Tuning a nanobody against NifW

This site on NifW, the nitrogenase-stabilizing/protective protein of Rhodospirillum centenum, posed a mixed chemical problem. Its helices carried greasy side chains beside a small polar loop, while its C-terminal tail interspersed hydrophobic residues with arginines. A binder had to cover nonpolar surface without stranding charges or backbone groups away from water.

The target sequence: MRLIDTLMRLSAAEEFFEVLAVPYDPAVLRVARLHILRRMGERLSGTDLAALPDGAVRALARSALEAAYAEFTRTRPIDARVFQVLKTARHPRGRSFVPLSSLRR

The starting nanobody (VHH): EVQLVESGGGLVQPGGSLRLSCAASGFTFSNYTMSWVRQAPGKGLEWIGRIRSSGSTSYNPSLKSLVTISRDNSKNTLYLQMNSLRAEDTATYYCAREEFGFDPSTQRFAETFGYWGQGTTVTVSS

A model of the two together, with the target as the first chain:
């Protein structure tokens, strides 16, 4: 199973940290879990992870999670691989978030 | 700014063929999986298919024999070829860029359509 498929099956914030081997303080996750995951998603927006090999997916996802987590702590990632602070995802008029699973197939 | 602009729709007779285009700008088109989606009047959104950055395609099984998706990365353009059109193919056709996104309603990551065009209307009628 590809790494991106594994990441899409995860439903708890702790699972992302464990799969991507990112250390965390459980007290931070207790209060900030949804915000951290939202920021991780925003940092990965504009990258087609499905087109990348698992090694690249892991590196980018790990870097995005580390950076997102650091926003809610005093510790910043030392070797962040996310080199763009881009507002790359803009939602057009109409539906702004439409998962593939919600469409007739 | 990400923009997707569909064109090529119009009136076509049953049994006819039509090629839709989607002009992309504001992002590195060749790096993205792109999809076509349609909506018939009074109906929900129906996924037609996708083409990955590699050029590989996947299609809705119910439409697979009728459609072909292609891309020209040098022109930043996505195409939908439709053949043997029927009245039930009357719909607004949209192109959309796929991305990996966090869905706050399900609290899960998913492949999503974050950017859409305005759509182009295809009417199949005598």
């Amino acid at each position: 199973m590809r790494l991106i498929d594994t990441l899409m099956r995860l439903s708890a914030a702790e699972e992302f940290f464990e799969v991507l081997a990112v250390p965390y303080d459980p007290a931070v996750l207790r209060v900030a879990r949804l915000h951290i995951l939202r920021r991780m998603g925003e940092r990965l927006s504009g990258t087609d992870l499905a087109a990348l090999p698992d090694g690249a997916v892991r590196a980018l996802a790990r870097s995005a999670l580390e950076a997102a987590y650091a926003e809610f702590t005093r510790t910043r990632p030392i070797d962040a691989r996310v080199f763009q602070v881009l507002k790359t995802a803009r939602h057009p008029r109409g539906r702004s978030f439409v998962p593939l699973s919600s469409l007739r197939r | 700014e990400v923009q997707l602009v569909e064109s090529g729709g119009g009136l076509v007779q049953p049994g006819g063929s039509l090629r839709l285009s989607c002009a992309a700008s504001g992002f590195t088109f060749s790096n993205y999986t792109m999809s076509w989606v349609r909506q018939a009047p009074g109906k929900g959104l129906e996924w037609i298919g996708r083409i990955r950055s590699s050029g590989s395609t996947s299609y809705n099984p119910s439409l697979k024999s009728l459609v072909t998706i292609s891309r020209d990365n040098s022109k930043n353009t996505l195409y939908l070829q439709m053949n043997s059109l029927r009245a039930e193919d009357t719909a607004t056709y949209y192109c959309a860029r796929e991305e990996f996104g966090f869905d706050p309603s399900t609290q899960r990551f998913a492949e999503t359509f974050g950017y859409w065009g305005q759509g182009t209307t295809v009417t199949v009628s005598s």

All structures and binding outcomes here were predicted by computation, and none was measured in a lab. Numbering runs sequentially along each chain, not by an antibody scheme. Every swap was made in the binder, on the best design so far, which I call the template. The first template was the starting nanobody, which had no reliable placement on NifW.

Trial 1 made F109→W/F113→Y in CDR3, and the design ranked as poorly as the template. Both positions stayed aromatic and gained a hydrogen-bond donor, but the placement remained uncertain.

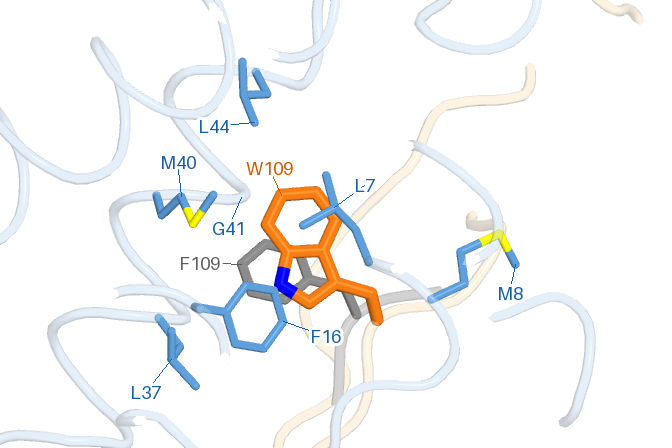
Binder swap F109→W with target M8, F16, L37 and M40, showing the old side chain in gray, the new one in orange and target residues in blue. In every panel, a dashed line is a polar contact in that particular model; the text counts only contacts that most of the models share.

Trial 2, F102→M/F113→W, was no more likely to bind, by the model. A flexible thioether and a larger ring in CDR3 yielded no dependable contacts to interpret.

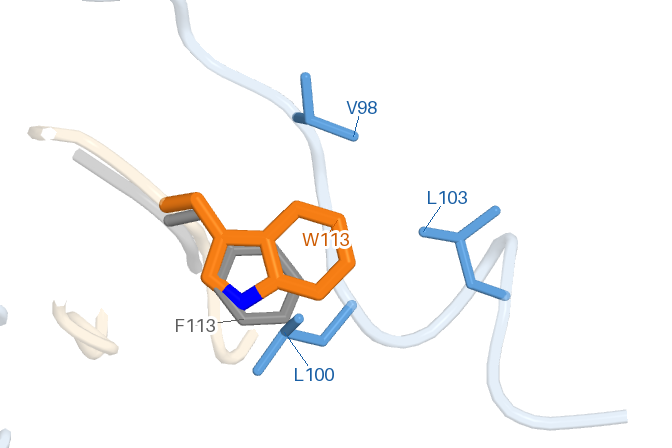
F113→W with target V98, L100 and L103, the old binder overlaid on the new pose.

With F102→Y/A110→V in trial 3, the ranking stayed just as low. Adding a hydroxyl and a branched side chain to CDR3 did not settle where the nanobody sat.

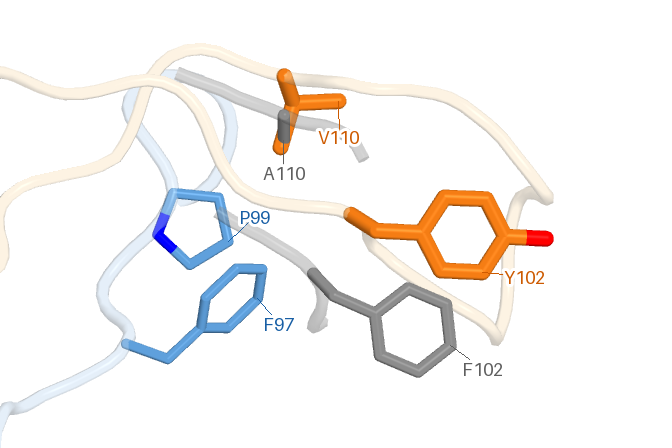
F102→Y/A110→V with target F97 and P99, the old binder overlaid on the new pose.

Trial 4 introduced Q107→L/E111→A and ranked no higher. CDR3 became greasier and lost a negative charge, still without a credible binding mode.

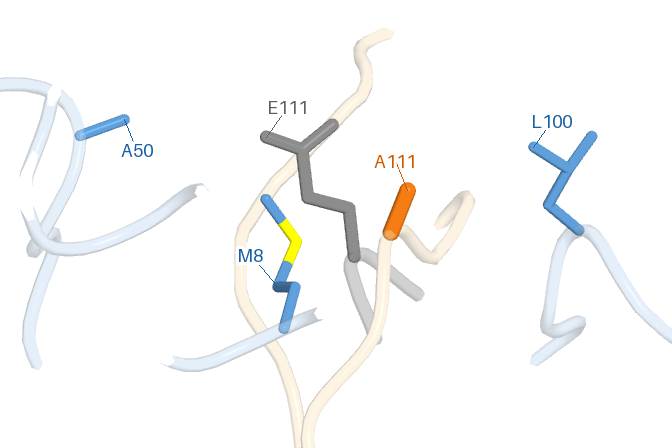
E111→A with target M8, A50 and L100.

At the same positions, trial 5 tried Q107→G/E111→V, which ranked about level with the template. Glycine allows more backbone freedom and valine less, but the combination left the complex unresolved.

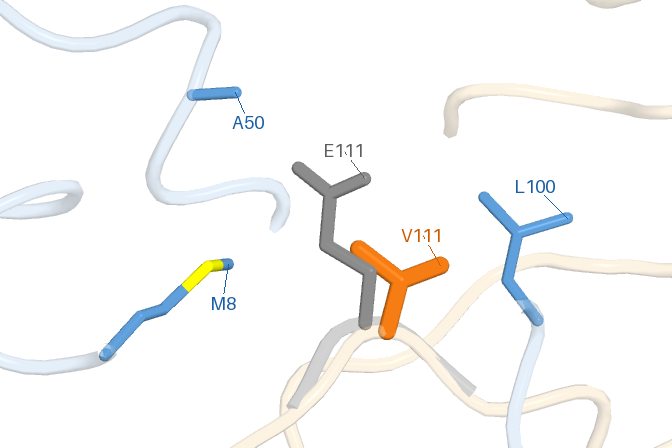
E111→V with target M8, A50 and L100.

Trial 6 paired Q107→G/F113→L, and the modelled prospects stayed equally poor. With an aliphatic side chain replacing the ring, alongside that glycine, there was no trustworthy pose.

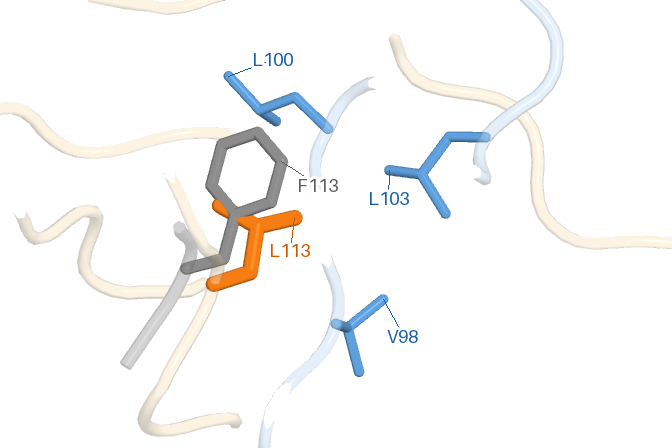
F113→L with target V98, L100 and L103.

In trial 7, G114→F/Y115→M made no difference to the low ranking. Shifting the aromatic bulk one position earlier at the end of CDR3 established no clear interface.

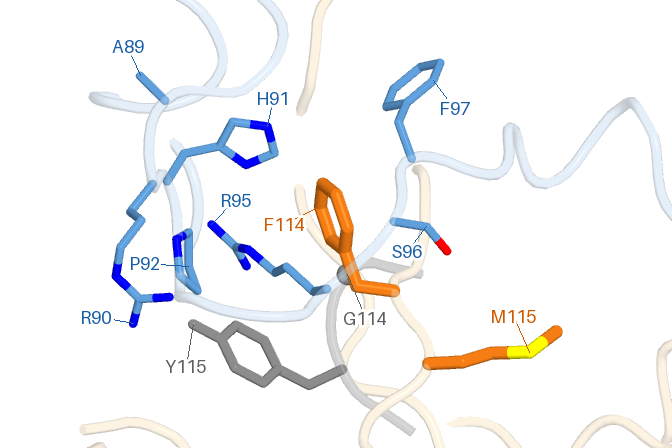
G114→F/Y115→M with target H91, P92, R95, S96 and F97.

Trial 8 combined N31→E/T33→H/D103→F/T112→K and fared as poorly as the template. Charges were redistributed across CDR1 and CDR3, yet the binder's orientation stayed in doubt.

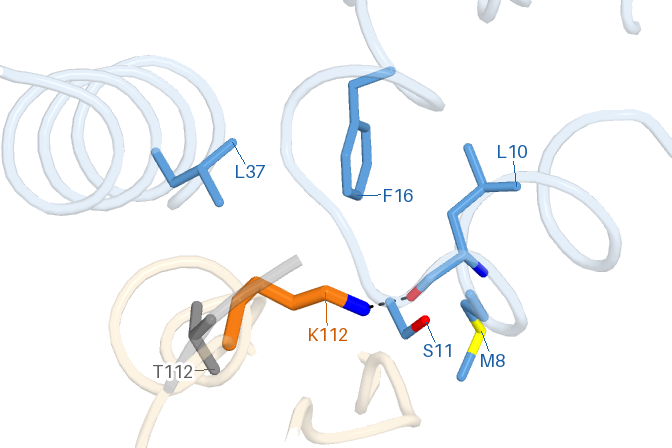
T112→K with target M8, L10, S11, F16 and L37, the old binder overlaid on the new pose.

For trial 9, Q107→G/E111→R left predicted binding no more likely. Reversing the charge at 111 gave no firmer placement than the earlier designs that removed it.

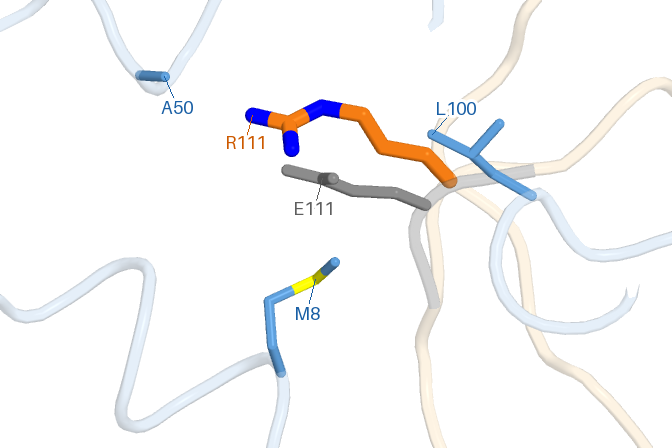
E111→R with target M8, A50 and L100.

Trial 10, F29→I/T112→D, also ranked equally low. It trimmed a CDR1 hydrophobe and put an acid in CDR3, with no reliable geometry by which to judge either.

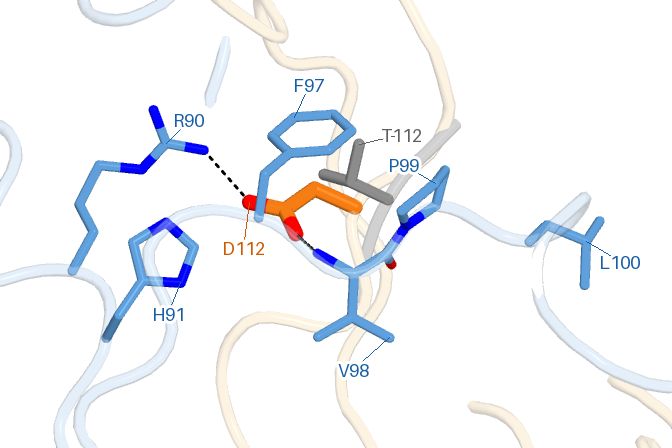
T112→D with target R90, H91 and F97 through L100.

Trial 11 brought T33→N/P104→E/E111→W/F113→W, and the ranking did not budge. Tryptophans offer broad surfaces for burial, but this design found no convincing fit.

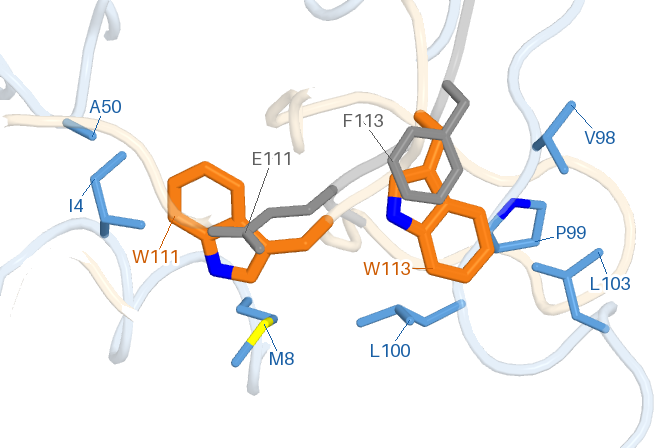
E111→W/F113→W with target I4, M8, V98, L100 and L103.

After F102→D/F109→I in trial 12, the model rated binding just as unlikely. Removing these CDR3 rings left the pose undetermined too.

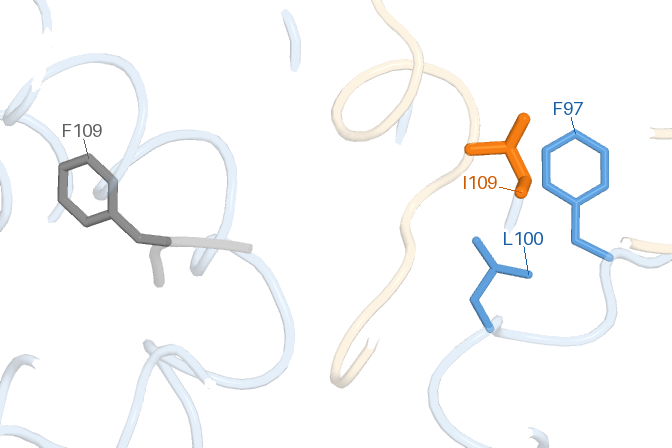
F109→I with target F97 and L100, the old binder overlaid on the new pose.

Trial 13 made Y32→F/F113→L, and the modelled interface improved, so this became the template. A defined pose appeared, with binder F32 in CDR1 resting against target G46 and T47. Binder L113 lay against target L100 and formed a main-chain hydrogen bond with the backbone of target V98. Leucine plausibly suited that aliphatic stretch of tail, but it had not helped alongside Q107→G in trial 6, so neither swap could be credited alone.

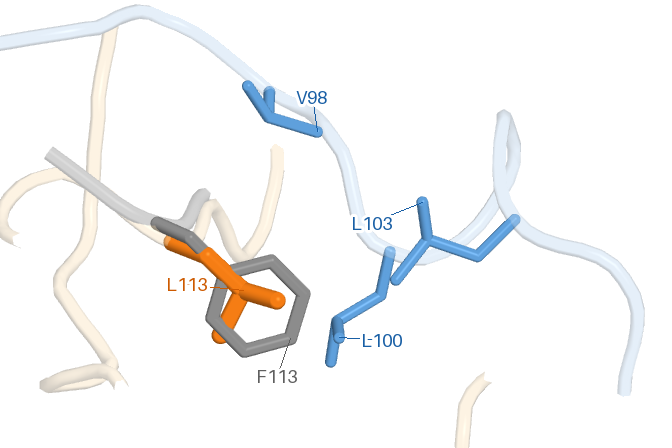
F113→L with target V98, L100 and L103.

Trial 14, F32→N/P104→M, ranked lower and was dropped. In the template, F32 had covered target G46 and T47, while P104 in CDR3 only grazed target L34. Afterward the pose was no longer reliable. Losing the ring's surface or proline's restraint on the loop could each have been responsible.

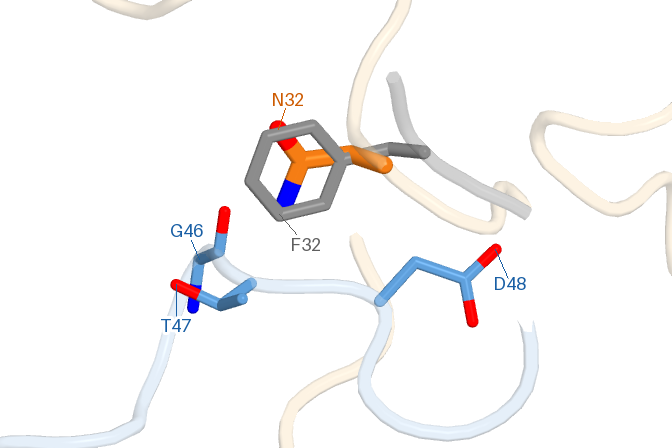
F32→N with target G46, T47 and D48.

With S105→A/T106→S/E111→L/T112→L in trial 15, the modelled interaction got much stronger, and all these CDR3 swaps entered the template. Positions 105 and 106 had no consistent target contact before or after. Binder L111 kept the glutamate's packing and backbone hydrogen bond with target L100, and binder L112 met target F97 and P99 as threonine had. Elsewhere, binder F102 left target L34, and binder D103 left target F97.

The list of partners therefore did not explain the gain. My inference is that leucines suited these nonpolar neighbors better, since burying a carboxylate or hydroxyl costs favorable interactions with water. The individual swaps were not separated, though.

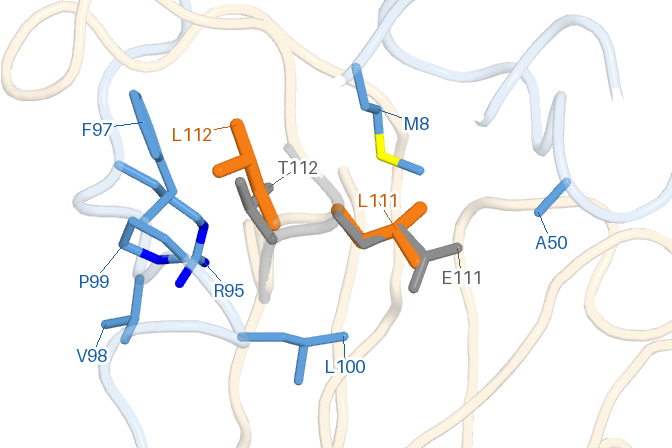
E111→L/T112→L with target M8 and F97 through L100.

Trial 16 applied F32→R/Y115→W and ranked far higher, becoming the template. Where F32 had only lain against target G46, T47 and D48, R32 hydrogen-bonded to the backbone of target S45 and G46 while still touching T47 and D48. Arginine can do both because its long stem ends in donors suited to exposed carbonyls. In CDR3, W115 kept tyrosine's contact with target R95 and extended it to G94.

Binder E99 also gained contact with target S45, binder L112 reached target V98, and the backbone of binder G114 hydrogen-bonded to target R95. The framework gave up E46's salt bridge to target R104 and W47's contact with target L100. A closer hold on both loop and tail probably outweighed those losses.

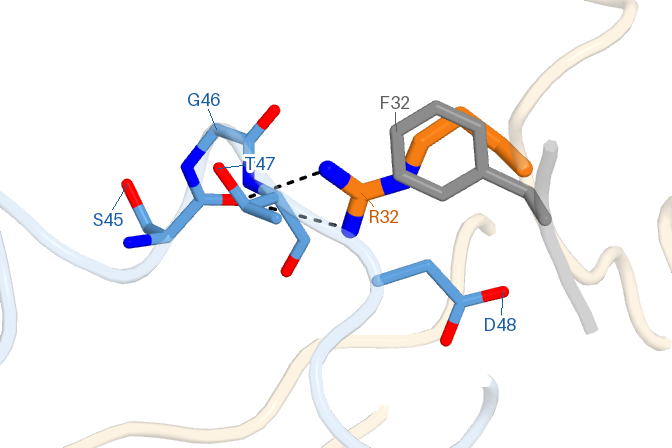
F32→R with target S45, G46, T47 and D48.

In trial 17, R50→L/P104→F made the modelled interface deteriorate sharply, and the template was kept. Binder R50 in CDR2 had sat near the like-charged target R105, whereas leucine only brushed target L100 and R104. Binder P104 had leaned on target F97, while phenylalanine met target R38 and V85 instead.

Framework Q39 gained a hydrogen bond to the backbone of target R90, and framework W47 picked up target L100 and R104. However, binder R32 lost its packing against target T47 and D48, and binder L45 lost its backbone bond with target R104. This suggested a wider shift that cost more than any relief of charge repulsion, though either swap could have caused it.

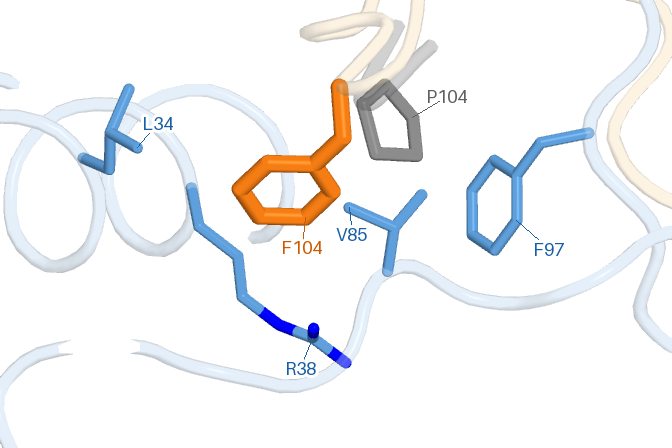
P104→F with target L34, R38, V85 and F97.

Trial 18, R32→Y/P104→D/L112→T/W115→Y, was far less likely to bind, by the model, and was not carried forward. Binder Y32 still covered the target loop and bonded to the G46 backbone, but not to that of S45. Binder D104 traded target F97 for a salt bridge with target R38. Binder T112 touched target F97 and P99 rather than V98 and P99, and binder Y115 kept target R95 but lost G94.

Elsewhere, hydrogen bonds from binder R97 to target S45 and from binder G114 to target R95 disappeared, and binder F109 exchanged target L37 for M8. Binder E46 regained its salt bridge with target R104, and binder D103 returned to target F97. The added charge pairs apparently could not repay the lost hydrogen bonds and nonpolar surface.

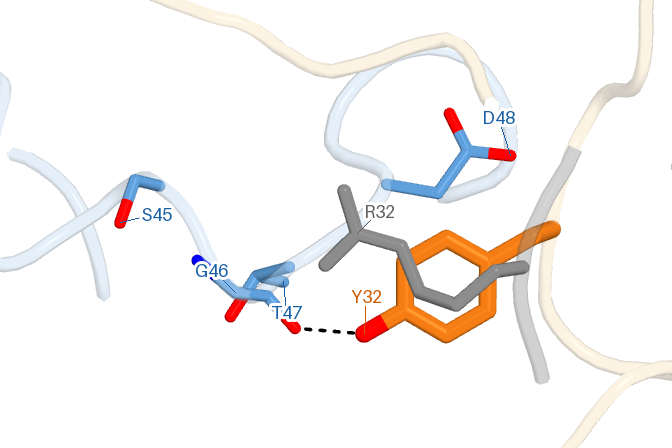
R32→Y with target S45, G46, T47 and D48.

The best design overall came from trial 16 and carried Y32→R/S105→A/T106→S/E111→L/T112→L/F113→L/Y115→W. It ranked far above the start and had a confidently predicted interface.

Its sequence: EVQLVESGGGLVQPGGSLRLSCAASGFTFSNRTMSWVRQAPGKGLEWIGRIRSSGSTSYNPSLKSLVTISRDNSKNTLYLQMNSLRAEDTATYYCAREEFGFDPASQRFALLLGWWGQGTTVTVSS

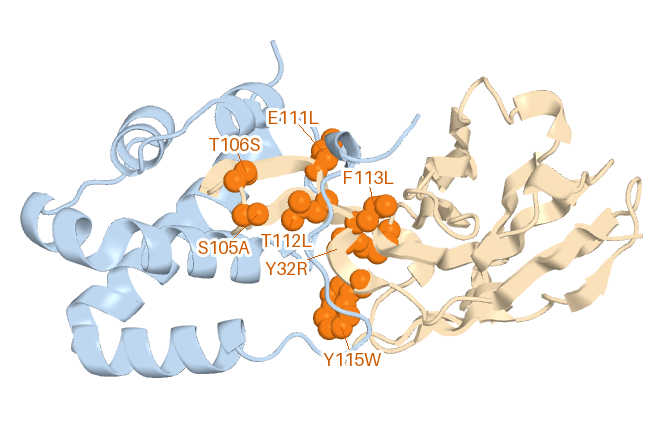
The final complex, with NifW in pale blue, the nanobody in pale orange and side chains that differ from the start as orange spheres.

The predictions favored a binder that gripped the NifW tail through both backbone pairing and nonpolar side chains. Leucines at binder 111 to 113 covered target V98, P99 and L100, while binder W115 lay over target G94 and R95. Binder L111, L113, G114 and W116 paired with the tail's backbone, and framework L45 and W47 continued that pattern at target R104. On the helices, the unchanged binder F100, F102 and F109 supplied aromatic surface against target residues including L7, M8, F16 and L37. At the polar loop, the favored design had a long hydrogen-bond donor, arginine, at binder 32, with binder T33 bonding to target D48.

The predictions also favored keeping proline at binder 104, since no design that replaced it improved, although other swaps always came along. They gave no support to simply enlarging the rings at 109 or 113, or to gaining a salt bridge or removing a like-charge pair at the expense of hydrogen bonds to the target's backbone.